# Antibody Fv mutations against an MmcQ/YjbR family DNA-binding protein

Target, an MmcQ/YjbR family DNA-binding protein from Chromobacteriaceae: MPLPAALFDEMLDHARALPGAEFDVKWGGTRVVSIGGKMFLVCGEAGISYKVADDDFLALSGLPGVRPAPYLARARWVQVVSLEALAPDDIRRGIERSRQLVLSKLPKAQRQAWS

Starting Fv, numbered sequentially along each chain: VH: EVQLVQSGAEVKKPGASVKVSCKASGYSLDNNILYWVRQAPGQGLEWIGEIDDVEDTINFNEKFKSRATLTVDTSTSTAYLELSSLRSEDTAVYYCARGSDMEYWGQGTLVTVSS VL: DIQMTQSPSSLSASVGDRVTITCKASQNINIFLAWFQQKPGKAPKGLIYSAAYLESGVPSRFSGSGSGTDFTLTISSLQPEDFATYYCQQSYSSSLTFGQGTKVEIK

Backbone model:
Amino acid sequence: MPLPAALFDEMLDHARALPGAEFDVKWGGTRVVSIGGKMFLVCGEAGISYKVADDDFLALSGLPGVRPAPYLARARWVQVVSLEALAPDDIRRGIERSRQLVLSKLPKAQRQAWS
Amino acid sequence: EVQLVQSGAEVKKPGASVKVSCKASGYSLDNNILYWVRQAPGQGLEWIGEIDDVEDTINFNEKFKSRATLTVDTSTSTAYLELSSLRSEDTAVYYCARGSDMEYWGQGTLVTVSS
Amino acid sequence: DIQMTQSPSSLSASVGDRVTITCKASQNINIFLAWFQQKPGKAPKGLIYSAAYLESGVPSRFSGSGSGTDFTLTISSLQPEDFATYYCQQSYSSSLTFGQGTKVEIK
């Protein structure tokens, strides 16, 4: 059960509405949302990827329809490839948490600009 | 569609330096992890180091730390490995790779160090 | 450094055989283990990441399992194009290491 095409646009719209969000197309067509030049959402052909807390990585990546994100697994990113375990609202909350995790690692001046 | 193209073979004398390039075709290298790995003739794979633009870290195999320099030129999407004070045991094929689990590799650059 | 030890160092097998390669880490690396295939004169190719997840385009006859210190790569039915050297690699620590490799040869 692949993700509905409309879901990608819904999650991108959600992410782009967050404070400091920057949209870009990278890597030959992959839609990306960043804060302070660092990605927090990647929408590729196979699914929706975002950063998770270290403590959540194994549990989330083990859910049906979720896996360690290709190219980003070492950085504790997961990719949602179907809606078997996670509902759209779960993904929205995941994107919001991803933004906070990425923001927390930015230099202090940048964090204050986007808070 | 994703390709890493490396510079051509080099022949060097002991004590010289070599600079190997790795160009990412059709995408930016920012927000990526770029690795350098080498393989001496008939031997296994040896990690040299990495620039992790996802986590903002640079890590080296301690063996190479004093002689290796890793850089990325984002305007040209090109990564560089410079290895100084070359010895004959540095003769190897040098690879770049990208993605947290080295999902894509360049074609390799043979560096021969001989008197 | 975390040492990665593969077994066996080499093996001979026939097309259609089930092949199993093991990789042991000297300390717990969670699931941060990848498998690579390398053919003579070619760059390595990623097969498995995070212990058990197939890279894009990798045939389903390849599978990985394990966590912690003991990991396995399995080829369920060996094909002619699978004769190669296989490497495991940990990315748990900031100092990445490869196993020594396992050469799979045609019998």

All structures and outcomes here were computed, and none was checked by experiment.

## CDR-H1 and CDR-H3

The first candidate, VH N31F + VH S100A, was predicted to be strongly detrimental relative to the starting Fv, which served as the reference. VH N31 had hydrogen-bonded to the backbone of target G37 and M39, and VH S100 to the backbone of the target Y71–R74 loop. Neither replacement side chain could form such bonds, which may have mattered in this arrangement, but the complex could not be placed reliably.

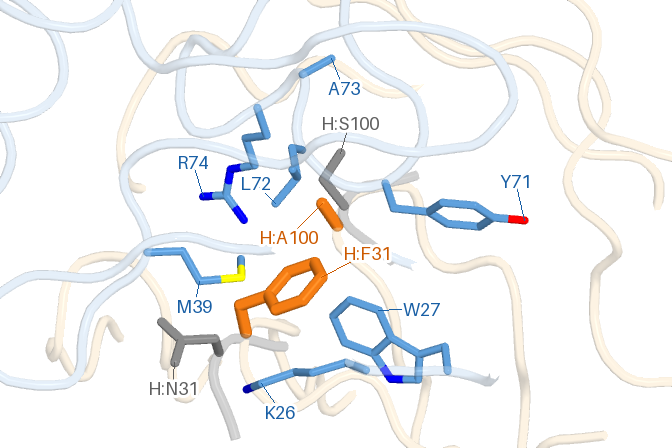
VH S100A and VH N31F near target M39 and Y71–R74, with old side chains gray, new ones orange and target residues blue. Throughout, dashed lines are the polar contacts of just the one model drawn; only those that persist from model to model count as bonds in the text.

Predicted binding after VH S100A + VL N30V + VL I31L + VL S91Q was much reduced. VL N30 and VL I31 had rested against target L58, while VL S91 had touched target R74 and bonded to it through its own backbone. With no dependable pose, the fall could not be assigned to any one mutation.

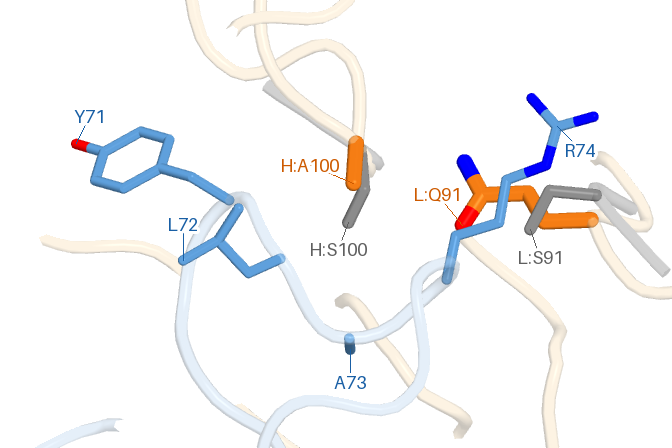
VH S100A and VL S91Q beside target Y71, L72, A73 and R74.

When VH S28G + VH N31F + VH S100A + VL S91E was introduced, the prediction was severe impairment. VH S28 had only grazed target W27. Glutamate at VL 91 offered a charge complementary to target R74, but this combination also gave no trustworthy pose, and the reference stood.

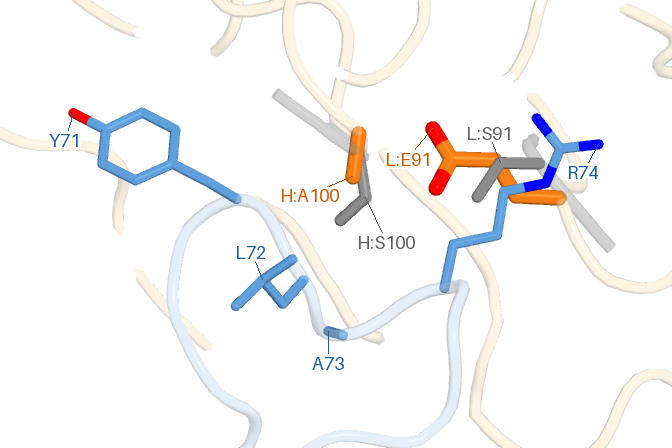
VH S100A and VL S91E with the target Y71–R74 loop.

## Around target P68, Y71 and W27

The VH N32Q + VH Y104I + VL Y49N + VL Y53R candidate was computed to be highly detrimental. VH N32 had made little contact, but VH Y104 had packed and hydrogen-bonded with target Y71, VL Y49 had covered target P68, P70 and A73, and VL Y53 had lain against target R67 and P68. Aromatic rings pack well on proline, so removing them plausibly hurt, although the new pose was too uncertain to show it.

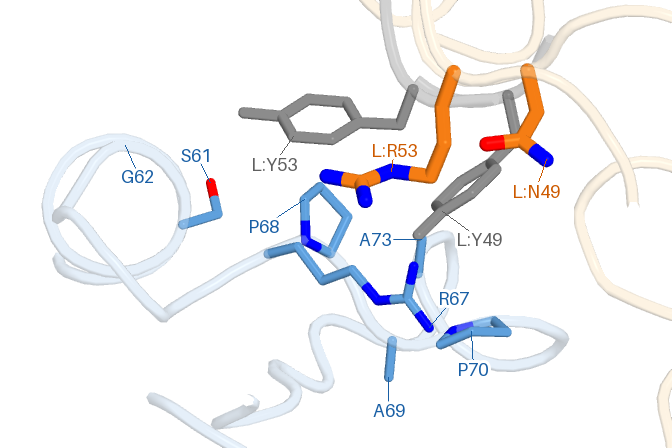
VL Y53R and VL Y49N near target R67, P68, P70 and A73.

Modelled binding after VH N32I + VH T57K improved. Where asparagine had just brushed target W27, VH I32 packed against it, and VL I31 gained contact with target F57. VH 57 made no lasting target contact before or after. A hydrophobic side chain meeting the indole ring was the likelier explanation, though it was not tested alone. Both mutations entered the reference.

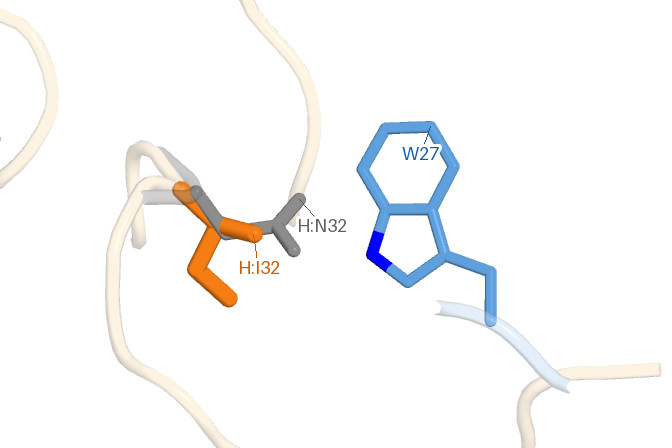
VH N32I beside target W27.

## The target F57, R74 and R76 patch

With VH Y35R + VL F32L introduced, the forecast was heavy impairment. VH Y35 had hydrogen-bonded to target R74, whereas arginine placed a like charge beside it. VL L32 kept the phenylalanine's contacts with target F57 and R74 and reached target A73, but no longer met target R76. VL L96 also lost its packing on target R74. Repulsion and the missing ring could both have contributed.

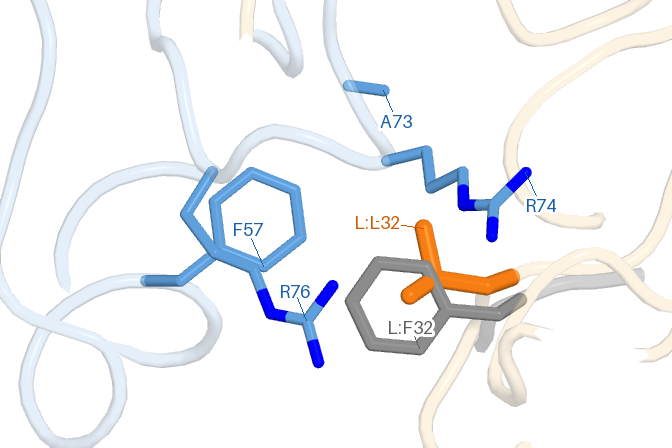
VL F32L among target F57, A73, R74 and R76.

The VL F32R + VL S91W candidate was likewise predicted to be very detrimental. VL R32 formed a salt bridge with target D54 but sat close to the positive target R76. VL W91 packed on target F57, A73 and R74 without the serine's backbone hydrogen bond, and VH S100, VH E103 and VH Y104 lost hydrogen bonds to target Y71. The new contacts apparently did not repay the repulsion and rearrangement.

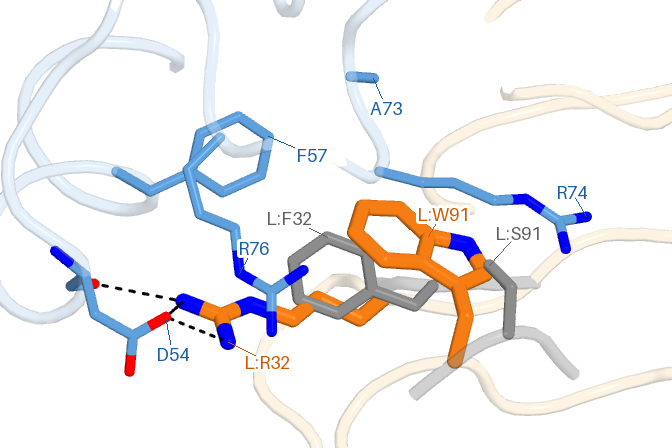
VL F32R and VL S91W with target D54, F57, A73, R74 and R76.

## The flanks of the interface

Expected binding after VH N31D + VH E103K was reduced. VH D31 gave up the asparagine's bonds to the target G37 and M39 backbone and formed a salt bridge with target K26. VH D30 lost its own bridge to that lysine, so the interaction had merely changed hands. VH K103 scarcely reached target Y71, which the glutamate had packed against and hydrogen-bonded to, and this may have been the greater cost.

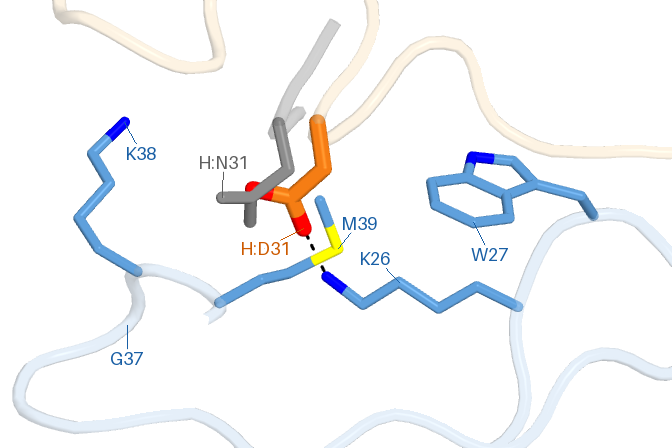
VH N31D near target K26, W27, G37 and M39.

On introducing VH Y27H + VL I31V, the computed verdict was impairment. VH H27 stayed against target W27 and exchanged packing on target G28 for a hydrogen bond to its backbone. The shorter VL V31 still touched target L58 but not target F57. Both side chains had shrunk, suggesting that less nonpolar surface was buried.

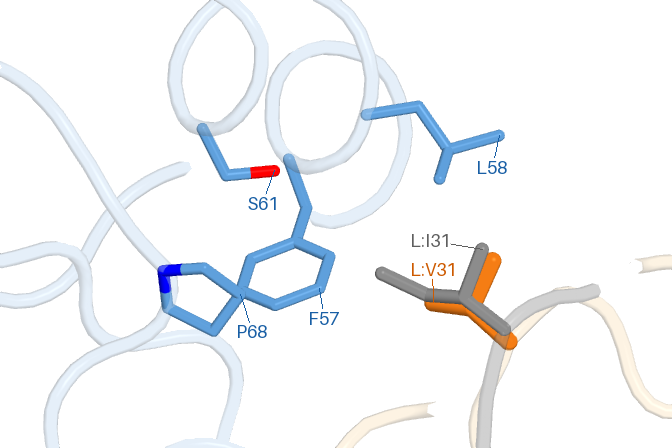
VL I31V beside target F57 and L58.

The VH E55S + VL S94M candidate was predicted to be sharply detrimental. VH E55 had formed salt bridges with target K51 and K105 and packed on target A75, while VL S94 had hardly touched target R74. A short, neutral serine could not replace those bridges, which was the likelier cause, but no credible pose emerged to confirm it.

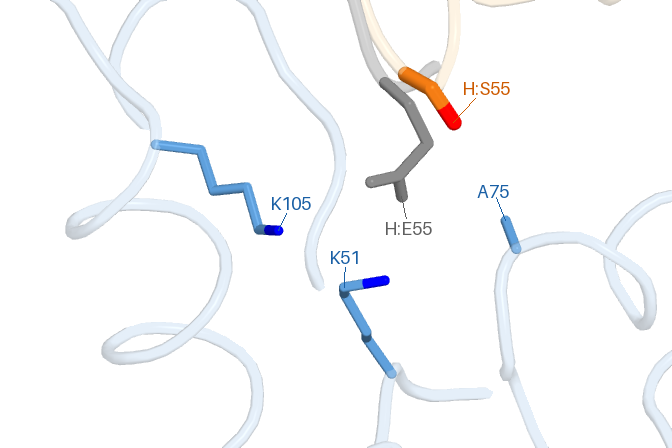
VH E55S with target K51, A75 and K105.

Predicted binding after VH D30Q + VL F32I fell steeply. VH Q30 retained only a glancing contact with target K26 in place of a salt bridge. VL I32 held on to target F57 but lost target R74 and R76. As with leucine there, an aliphatic side chain seemed a poor substitute for a flat ring against arginines, though the two mutations were not separated.

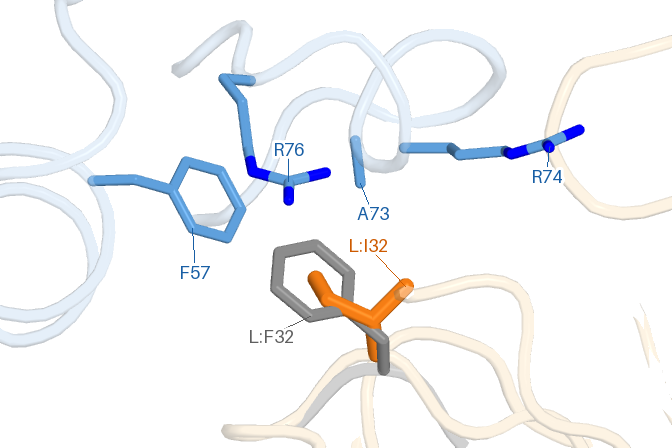
VL F32I facing target F57, R74 and R76.

## The target P68–R76 loop and its neighbors

When VH E50W + VL N30M was introduced, a large impairment was predicted. VH E50 had formed a salt bridge with target R74, and VL N30 had packed on target L58. The complex could not be modelled with confidence. Tryptophan removed the arginine's counter-charge and added considerable bulk, making it the more probable culprit.

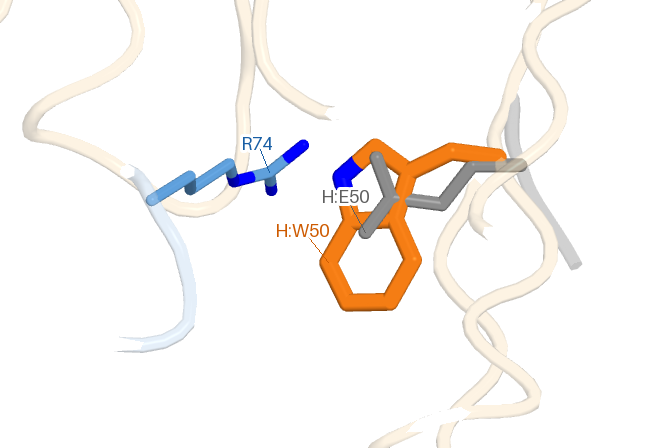
VH E50W beside target R74.

The VH I32R + VL F32D + VL Y49D + VL S94E candidate was computed to be strongly detrimental and had no reliable pose. Charged residues replaced the packing of VH I32 on target W27, VL F32 on target F57, R74 and R76, and VL Y49 on target P68 and P70. VL S94 had been marginal. Acids near the target's arginines evidently did not compensate, perhaps because these sites needed nonpolar surface.

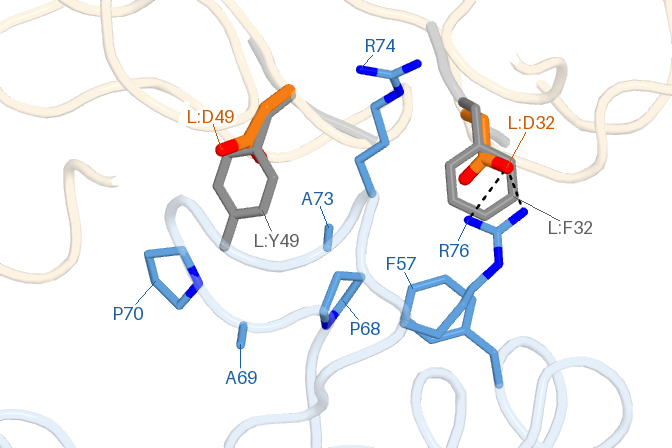
VL Y49D and VL F32D near target F57, P68, P70, R74 and R76.

Modelled binding after VH G99R + VH E103S + VL I31F + VL S93R was greatly reduced. VL F31 extended its packing to target P68, and VL R93 kept the backbone bond to target R74. However, VH S103 lost hold of target Y71, VH R99 only skimmed target Y71 and R74, and hydrogen bonds from VH Y35 and VH S100 disappeared. Adding positive charge to face an already basic surface may have been unfavorable.

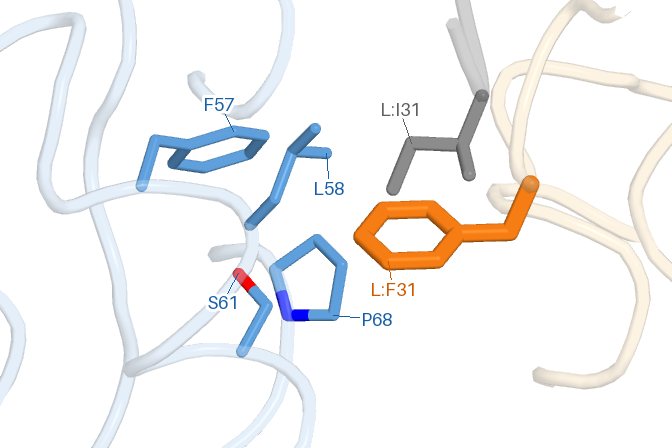
VL I31F with target F57, L58 and P68.

With VH G99E + VL S91E introduced, the prediction was improvement. VH E99 packed on target Y71, which glycine had hardly reached. VL E91 stayed against target R74 but lost the backbone hydrogen bond and showed no salt bridge. CDR-H3 shifted its contacts: VH S100 left the target Y71–R74 loop and, with VH D101, packed on target W27. VH Y35 lost its bond to target R74. The new packing and added negative charge may have outweighed these losses, and both mutations joined the reference.

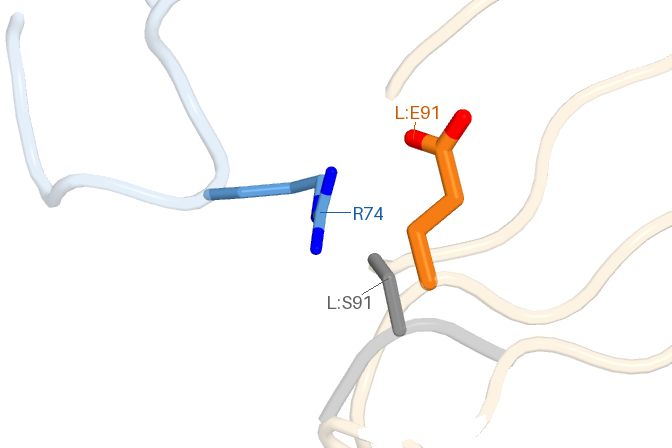
VL S91E beside target R74.

The VH N31F + VH S100A + VH D101S + VL N30K candidate was predicted to be beneficial and became the reference. VH A100 and VH S101 kept the packing on target W27, and VH I32 additionally reached target Y71 and L72. Against that, VH F31 gave up the asparagine's hydrogen bonds for a faint touch on target W27, VL K30 sat near the like charge of target R76, and VH D30 and VH D53 lost their salt bridges to target K26 and K38. The contacts did not clearly explain the gain. VH N31F + VH S100A had fared badly in the starting Fv, and may have been tolerated here because VH S100 no longer bonded to the target Y71–R74 loop.

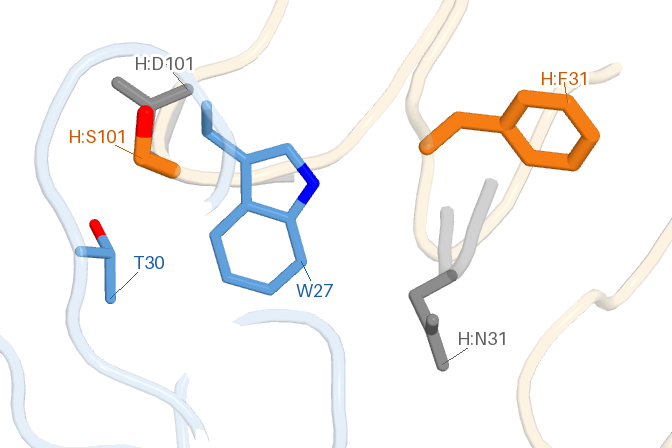
VH N31F and VH D101S near target W27 and T30, with the old binder laid onto the new pose.

## The resulting interface

That candidate was the best overall, with a confidently modelled interface and far better predicted binding than the start. It carried VH N31F + N32I + T57K + G99E + S100A + D101S and VL N30K + S91E.

Final Fv: VH: EVQLVQSGAEVKKPGASVKVSCKASGYSLDFIILYWVRQAPGQGLEWIGEIDDVEDKINFNEKFKSRATLTVDTSTSTAYLELSSLRSEDTAVYYCAREASMEYWGQGTLVTVSS VL: DIQMTQSPSSLSASVGDRVTITCKASQNIKIFLAWFQQKPGKAPKGLIYSAAYLESGVPSRFSGSGSGTDFTLTISSLQPEDFATYYCQQEYSSSLTFGQGTKVEIK

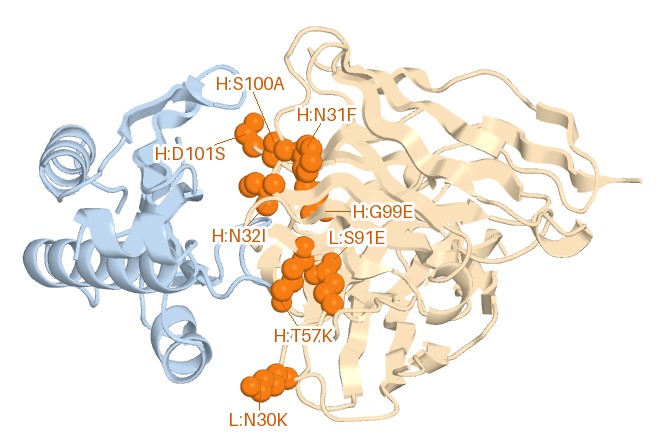
The whole final complex, with the target pale blue, the binder pale orange and side chains that differ from the start as orange spheres.

The predictions favored acidic partners for the target's basic residues: VH E50 for target R74, VH E55 for target K51 and K105, and VH D56 for target K38. VL E91 also fitted against target R74. They favored packing around the target's aromatic rings, with hydrophobic VH I32 meeting target W27, Y71 and L72, small residues at VH 100 and 101 against target W27, and glutamates at VH 99 and 103 against target Y71. On the light chain they favored aromatics, with VL F32 on target F57 and R76, VL Y49 on target P68 and P70, and VL Y53 on target R67 and P68, alongside nonpolar VL I31 on target L58.

The predictions argued against replacing those VL rings, removing the acids at VH 50, 55 or 103, or bringing arginine close to target R74 or R76, although lysine at VL 30 was tolerated. Because every candidate combined mutations, these preferences remained inferences, and VH 31, VH 100 and VL 91 showed that the same mutation could fare differently as its surroundings changed.